Engineer: The target is a bifunctional deaminase-reductase C-terminal domain-containing protein from Microbacteriaceae bacteria.

Target sequence: MPEVLSLIGDPLITASMVVDDAGSHIGPDGTSKSLGGESDLELLMLFRKRAGTVLTTGLTARSENYRLPSSSALAILTRLAIETLPEQLRVEQVRLIGNEIILTPDEAIQELMTSSPTPIHIEFGPTALTETLRSRTDVRAFISSEYESGATAFISKWNLLQVGAFRFKNLYVTEVSGRV

Starting minibinder: MSLEELFEQNPKAAEDFANLLIKHGLLLPEVAKSMSDKDLAGYAEEVTAEVEGERVEEIMEEFKELVQ

Predicted structure:
């Protein structure tokens, strides 16, 4: 526990994603839930514990059947109404960003920082994550995999840079950044 | 023609598209039940913006075959 938190430090914005051996965030069931197993859940909880807000997309929240974080607020980047979310998320504590207006990931982050300057943990899919990394330099993003090849494949596919790496139990965790 | 216009004129196409998203793991059946045809069209726009282009092309090609 303390080792990972020491490596992460105290950034305002973090992001994470788990991938398979080919760099895909989509497992056999069409979701990321089977990727990384218990170790991935533990790592995710460490990121969430230090964040005031978890930010995800409408696609991720709906397709992954998200639950409310235990220690953080939940913000969802989506243009659709709360009634279209999984039932457990149809609560006042869930913040919808971009309702009726398409916002970029950067614009969503700006809106959150304006209203509440607490740490944000981003849980996006690869398209939104890479767009975020292209538009901002203040996001520390971490790709985890049970396979050493996973992050390498992901970085190559999405044209990212590796800026660091560490192990978390059976996971290979790679910090990535956007190319300038 | 937009997907919203298509679904409004052809509710069967909306049902087919929802089932296709479910097949590809992009929509859960219980979530689909809470969506109107208009909601589904908006969700489809979110999916096409966020999902990798090759995957979107595959899905849309399957959709065209269903609605023929």
């Amino acid at each position: 526990m303390p080792e990972v938190l020491s490596l992460i430090g105290d950034p305002l914005i973090t992001a994470s994603m788990v991938v398979d051996d080919a760099g895909s965030h989509i497992g056999p069931d069409g979701t990321s839930k089977s990727l990384g197993g218990e170790s991935d859940l533990e790592l995710l909880m460490l990121f969430r514990k230090r964040a005031g807000t978890v930010l995800t997309t409408g696609l991720t929240a709906r397709s992954e059947n998200y639950r409310l974080p235990s220690s953080s607020a939940l913000a969802i980047l989506t243009r659709l109404a709360i009634e279209t979310l999984p039932e457990q998320l149809r609560v006042e504590q869930v913040r919808l960003i971009g309702n009726e207006i398409i916002l970029t990931p950067d614009e969503a982050i700006q809106e959150l920082m304006t209203s509440s300057p607490t740490p944000i943990h981003i849980e996006f899919g690869p398209t939104a994550l890479t767009e975020t990394l292209r538009s901002r330099t203040d996001v520390r993003a971490f790709i985890s995999s049970e396979y050493e090849s996973g992050a390498t494949a992901f970085i190559s596919k999405w044209n990212l840079l590796q800026v660091g790496a560490f192990r978390f139990k059976n996971l290979y965790v790679t910090e990535v950044s956007g190319r300038v | 023609m937009s997907l919203e216009e298509l679904f409004e004129q052809n509710p069967k196409a909306a049902e087919d598209f929802a089932n296709l998203l479910i097949k590809h793991g992009l929509l859960l059946p219980e979530v689909a039940k809470s969506m109107s045809d208009k909601d589904l069209a908006g969700y489809a726009e979110e999916v096409t913006a966020e999902v990798e282009g090759e995957r979107v092309e595959e899905i849309m090609e399957e959709f065209k075959e269903l609605v023929q």

Analyst: All structures and outcomes here are computed, so every statement about binding is a prediction from a modelled interface, not a measurement.

Engineer: The first round is R55M. The binder's Arg55, in helix 5, rests against the target's Ile26. What does methionine do there?

Analyst: It makes a poorer predicted binder, so Arg55 stays. Met55 still lies against Ile26, and the contacts don't explain the drop. Losing the positive charge may matter, even though the neighbouring target side chain is nonpolar.

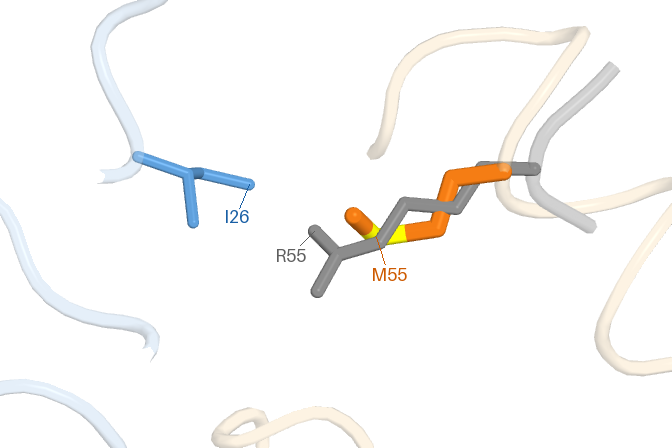
R55M beside the target's Ile26, with the old side chain in gray, the new one in orange and target residues in blue. Dashes in these pictures mark polar contacts in a single prediction; some don't hold up in repeat predictions, and the text doesn't count them.

Engineer: What about G42W/E50Q, both in helix 4? The binder's Gly42 grazes the target's Arg79 and Leu80. Its Glu50 hydrogen-bonds to Thr57, sits against Thr57 and Leu59, and makes a backbone hydrogen bond to Thr127.

Analyst: That pair is a far poorer predicted binder, with no reliable placement on the target. Tryptophan may be too bulky for a spot that held glycine, or neutral glutamine may accept the hydrogen bond less well. Either swap could be responsible.

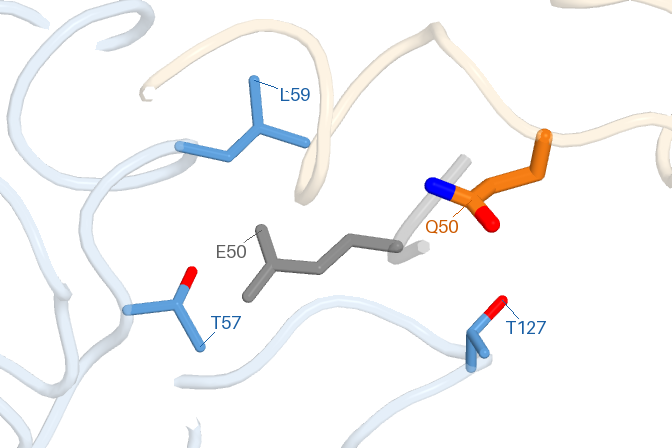
E50Q, with the variant laid onto the earlier design's pose, near the target's Thr57, Leu59 and Thr127.

Engineer: Next is G25H/E46H. The binder's loop residue Gly25 brushes the target's Gly30 and Ser63. Glu46, in helix 4, forms a salt bridge with the target's Arg62, hydrogen-bonds to Thr78 and the Arg79 backbone, and nestles against both.

Analyst: Again the result is a much poorer predicted binder, and its bound position is uncertain. Histidine is mostly neutral and probably cannot replace a carboxylate beside arginine. The added ring at position 25 could also disturb the loop.

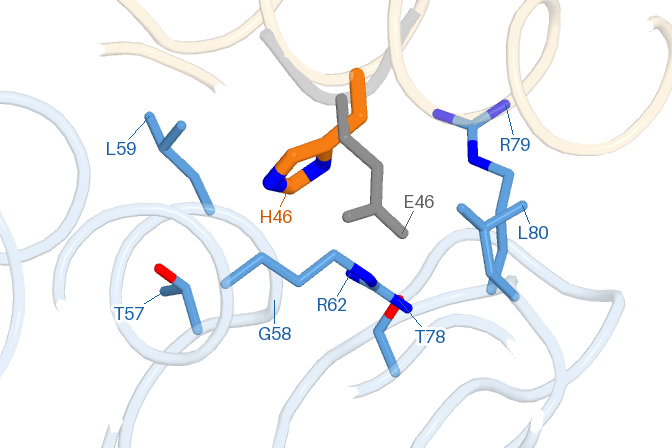
E46H, with the variant laid onto the earlier design's pose, near the target's Arg62, Thr78 and Arg79.

Engineer: And L28Y? The binder's Leu28 is in a loop, leaning on the target's Asn65.

Analyst: It is about as good a predicted binder as the start, which remains the best design so far. Tyr28 keeps the Asn65 contact and adds a hydrogen bond between its backbone and that of the target's Arg62. The site seems to have room for a ring, but the extra bond brings no clear gain.

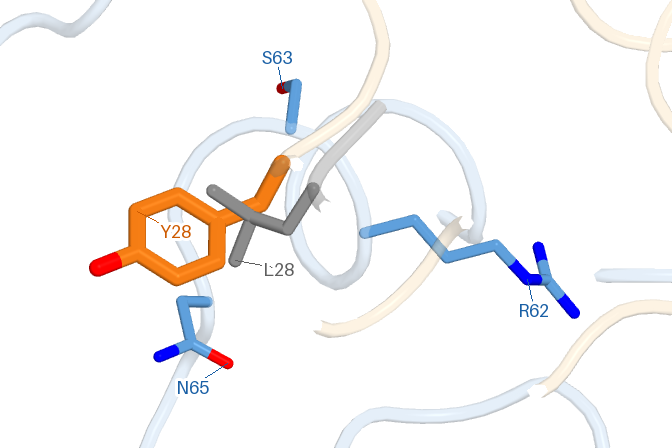
L28Y near the target's Arg62, Ser63 and Asn65.

Engineer: E46D shortens the binder's glutamate that reaches the target's Arg62, Thr78 and Arg79, while keeping its charge. How does it fare?

Analyst: This single swap gives a far poorer predicted binder, without a dependable bound arrangement. Aspartate is one methylene shorter, so it probably cannot reach all those partners together. It also favors helices less. Charge alone appears insufficient, and Glu46 is retained.

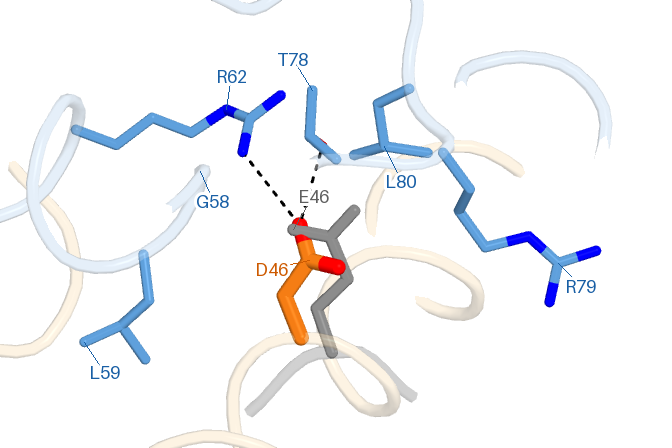
E46D near the target's Arg62, Thr78, Arg79 and Leu80.

Engineer: Then L28Q/E52Y, both in binder loops. Leu28 touches the target's Asn65, and Glu52 forms a salt bridge with its Lys157.

Analyst: Together they make a much poorer predicted binder that cannot be placed with confidence. Tyrosine has no negative charge to offer the lysine, and glutamine makes position 28 polar. This round cannot separate those effects.

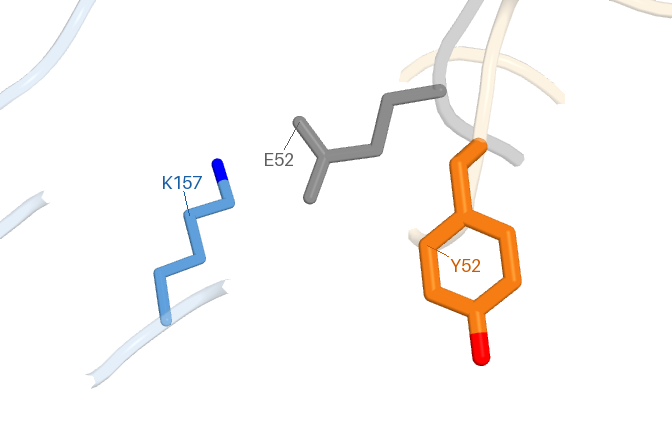
E52Y, with the variant laid onto the earlier design's pose, beside the target's Lys157.

Engineer: What does E52Q do alone? The binder residue paired with the target's Lys157 keeps roughly its size and becomes neutral.

Analyst: It too is a far poorer predicted binder, and no trustworthy complex emerges. Because the shape hardly changes, the lost salt bridge is the likely cause. That could also account for the previous round. The starting design is still the best design so far.

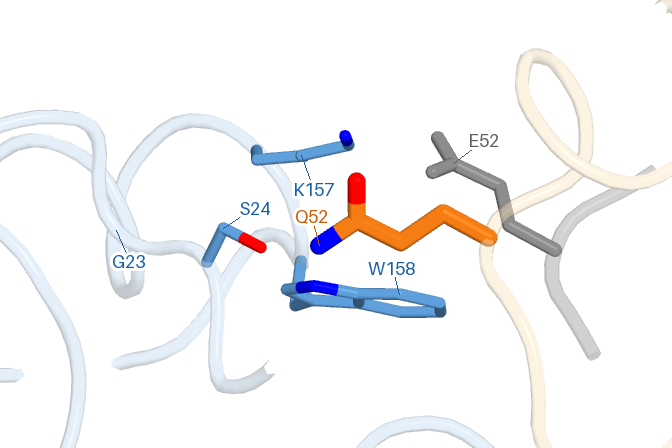
E52Q near the target's Gly23, Ser24, Lys157 and Trp158.

Engineer: Now L28I/M35F, again in binder loops. Leu28 lies against the target's Asn65, and Met35 against its Thr84.

Analyst: This is a better predicted binder, and both swaps are carried forward. Ile28 holds the Asn65 contact, while Phe35 covers Thr84 and also reaches the target's Arg62. The binder's Ser34 gives up its hydrogen bond to the target's Arg90. Stiffer nonpolar side chains may fit this surface more snugly, but neither swap can take the credit alone.

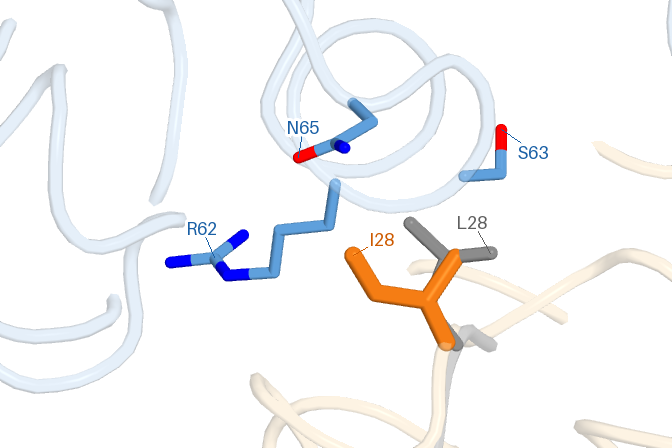
L28I near the target's Arg62, Ser63 and Asn65.

Engineer: On that design, what about V51I? The binder's Val51, in the loop after helix 4, only skims the target's Leu59.

Analyst: A better predicted binder results, so Ile51 joins Ile28 and Phe35 in the best design so far. It lightly touches the target's Thr127 as well as Leu59. The extra carbon may fill a small gap, though such faint contacts are thin evidence for the reason.

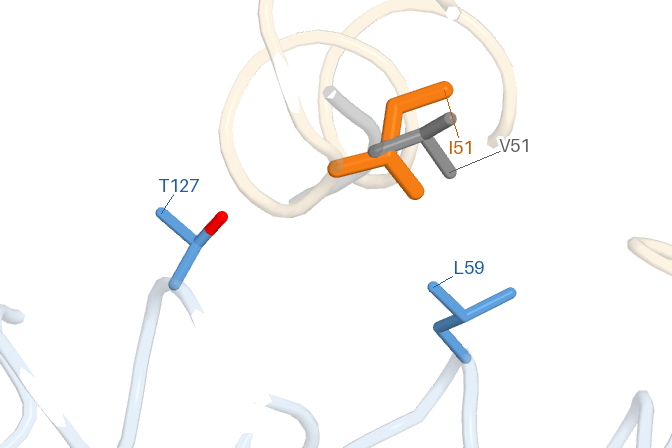
V51I beside the target's Leu59 and Thr127.

Engineer: Next comes F35I/G42P. In the current model the binder's Phe35 rests on the target's Thr84, and Gly42 grazes Arg79 and Leu80.

Analyst: That yields a much poorer predicted binder, and both swaps are dropped. The new residues keep those same neighbours, but contacts vanish elsewhere. The binder's Ser34 loses its hydrogen bond to the target's Glu83 backbone, Tyr43 leaves the target's Leu59, and Glu50 loses its hydrogen bond to Thr57. Proline lacks a backbone amide hydrogen and may distort helix 4, although Ile35 could contribute too.

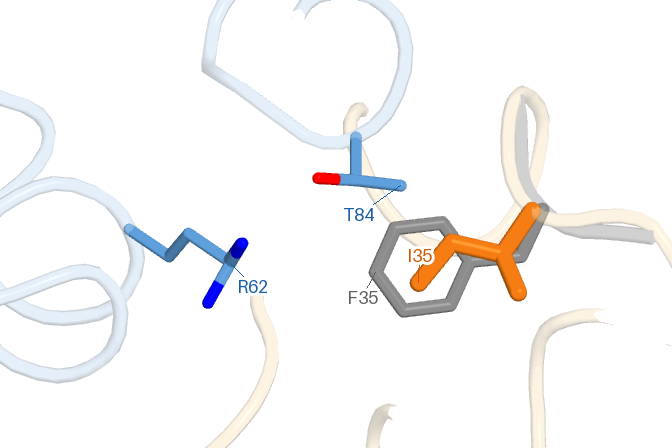
F35I near the target's Arg62 and Thr84.

Engineer: What about Y43G? The binder's Tyr43, in helix 4, sits against the target's Leu59, Arg62 and Leu80.

Analyst: The variant is a far poorer predicted binder, with no convincing position on the target. Removing the ring presumably uncovers the leucines and the arginine's carbon chain. Glycine may also loosen the helix.

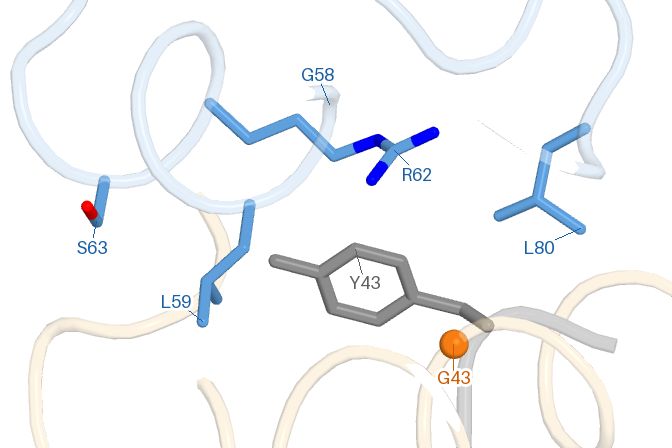
Y43G near the target's Leu59, Arg62 and Leu80.

Engineer: And Y43W/V47I? That enlarges the same binder ring, along with Val47 a turn further on, which just brushes the target's Leu59.

Analyst: The pair makes a much poorer predicted binder. Trp43 retains the tyrosine's partners and adds the target's Gly58, while Ile47 still only brushes Leu59. The contacts offer no explanation. Two larger neighbours might crowd the site, but neither is tested alone.

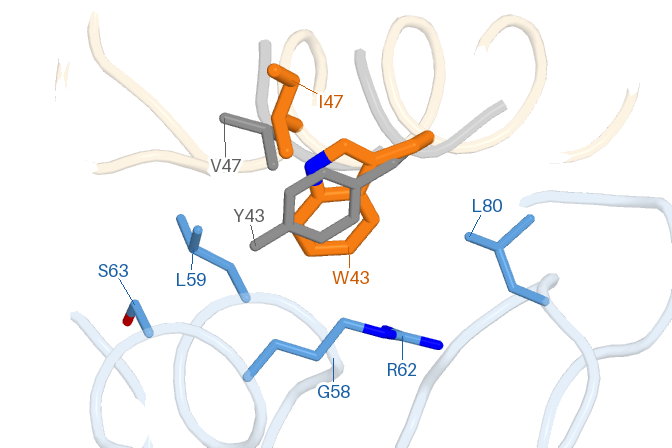
Y43W/V47I near the target's Gly58, Leu59, Arg62 and Leu80.

Engineer: Then I28R/E45R. The binder's Ile28 touches the target's Asn65. Glu45, in helix 4, lies along the target's Arg79 and forms a salt bridge with it.

Analyst: These give a far poorer predicted binder. Arg28 contacts the target's Ser63 and Asn65, and the binder's Glu30 gains a hydrogen bond to Asn65. However, Arg45 hardly meets Arg79, and the binder's Arg55 leaves the target's Ile26. Replacing an attractive charge pair with a repulsive one plausibly outweighs the gains, though Arg28 may share the blame.

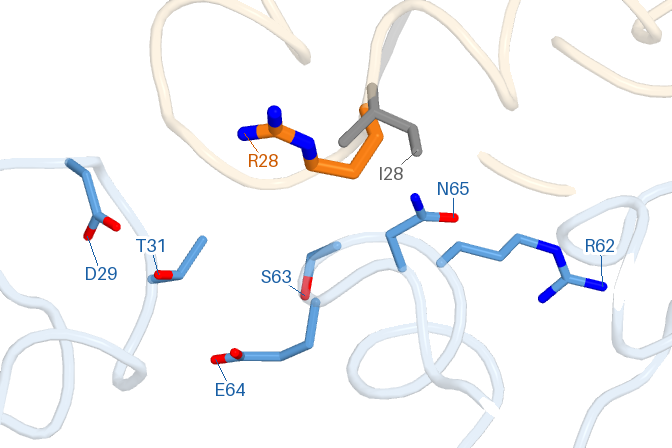
I28R near the target's Arg62, Ser63, Glu64 and Asn65.

Engineer: How about Y43A/E45G? That trims the binder's ring over the target's Leu59, Arg62 and Leu80, and its glutamate paired with Arg79.

Analyst: It is a much poorer predicted binder as well. Ala43 only grazes Leu80, and Gly45 only grazes Arg79. The binder's Glu46 settles against those target residues, and Ile51 gains a backbone hydrogen bond to the target's Thr127. These additions apparently cannot make up for losing both the ring and the salt bridge.

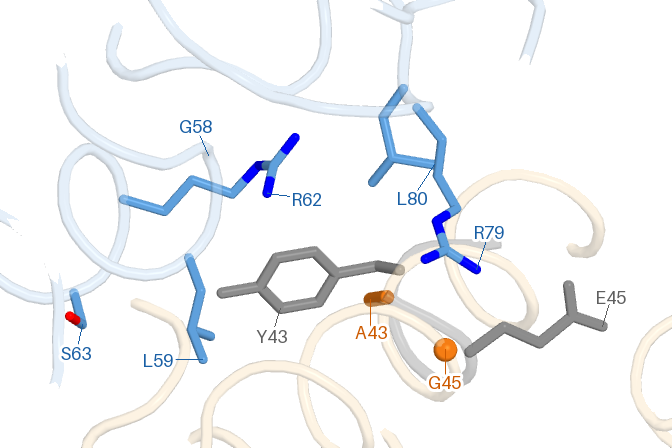
Y43A/E45G near the target's Leu59, Arg62, Arg79 and Leu80.

Engineer: What happens with L26N/Y43F? The binder's loop residue Leu26 rests on the target's Leu59, which Tyr43 also covers along with Arg62 and Leu80.

Analyst: The outcome is a far poorer predicted binder, whose placement is unreliable. Phenylalanine keeps the ring, so I suspect the polar asparagine facing Leu59. The tyrosine hydroxyl could still matter, since the swaps come together.

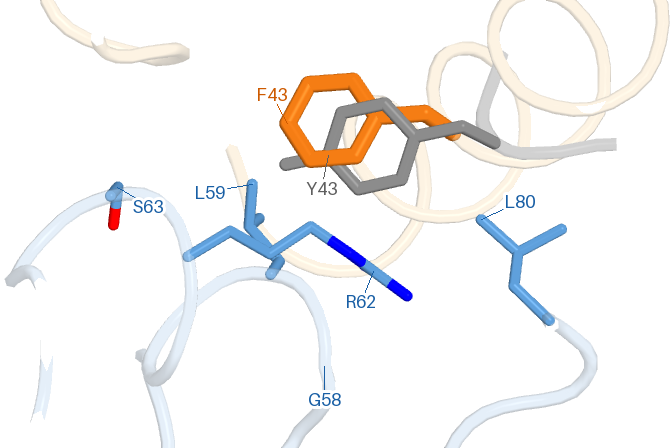
Y43F near the target's Leu59, Arg62, Ser63 and Leu80.

Engineer: Which design comes out on top?

Analyst: The one carrying L28I/M35F/V51I. It is a far better predicted binder than the start, and its interface is modelled with confidence.

Final sequence: MSLEELFEQNPKAAEDFANLLIKHGLLIPEVAKSFSDKDLAGYAEEVTAEIEGERVEEIMEEFKELVQ

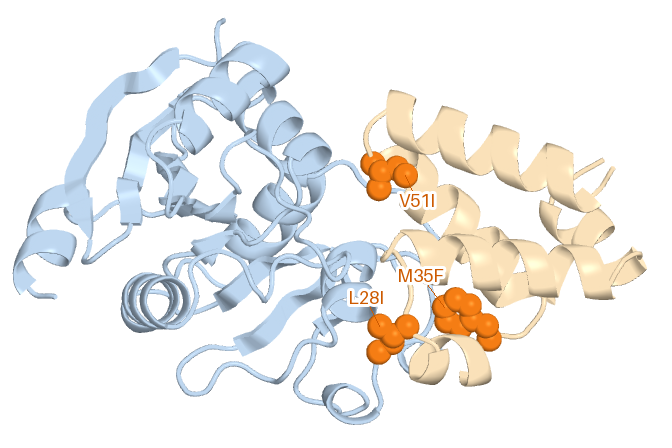
The whole final complex, with the target in pale blue, the binder in pale orange and the side chains that differ from the start as orange spheres.

Engineer: So what does this target want from a binder?

Analyst: The predictions favor acidic side chains facing its basic ones. Single swaps support a full-length glutamate at binder position 46, facing the target's Arg62, and a negative charge at 52, facing Lys157. The binder's Glu45, by the target's Arg79, and Glu50, by Thr57, also look worth keeping, although they change only in paired swaps.

The predictions also favor nonpolar cover for the target's Leu59 and Leu80, led by the binder's Tyr43, with Leu26 and Ile51 near Leu59. Around that, they prefer the binder's Ile28 and Phe35 together, against the target's Asn65 and Thr84, and arginine over methionine at 55.

They argue against shortening Glu46, neutralizing Glu52 or stripping away the ring at 43. With less certainty, they discourage tryptophan or proline at 42, a positive charge at 45, a polar residue at 26, and enlarging 43 and 47 together.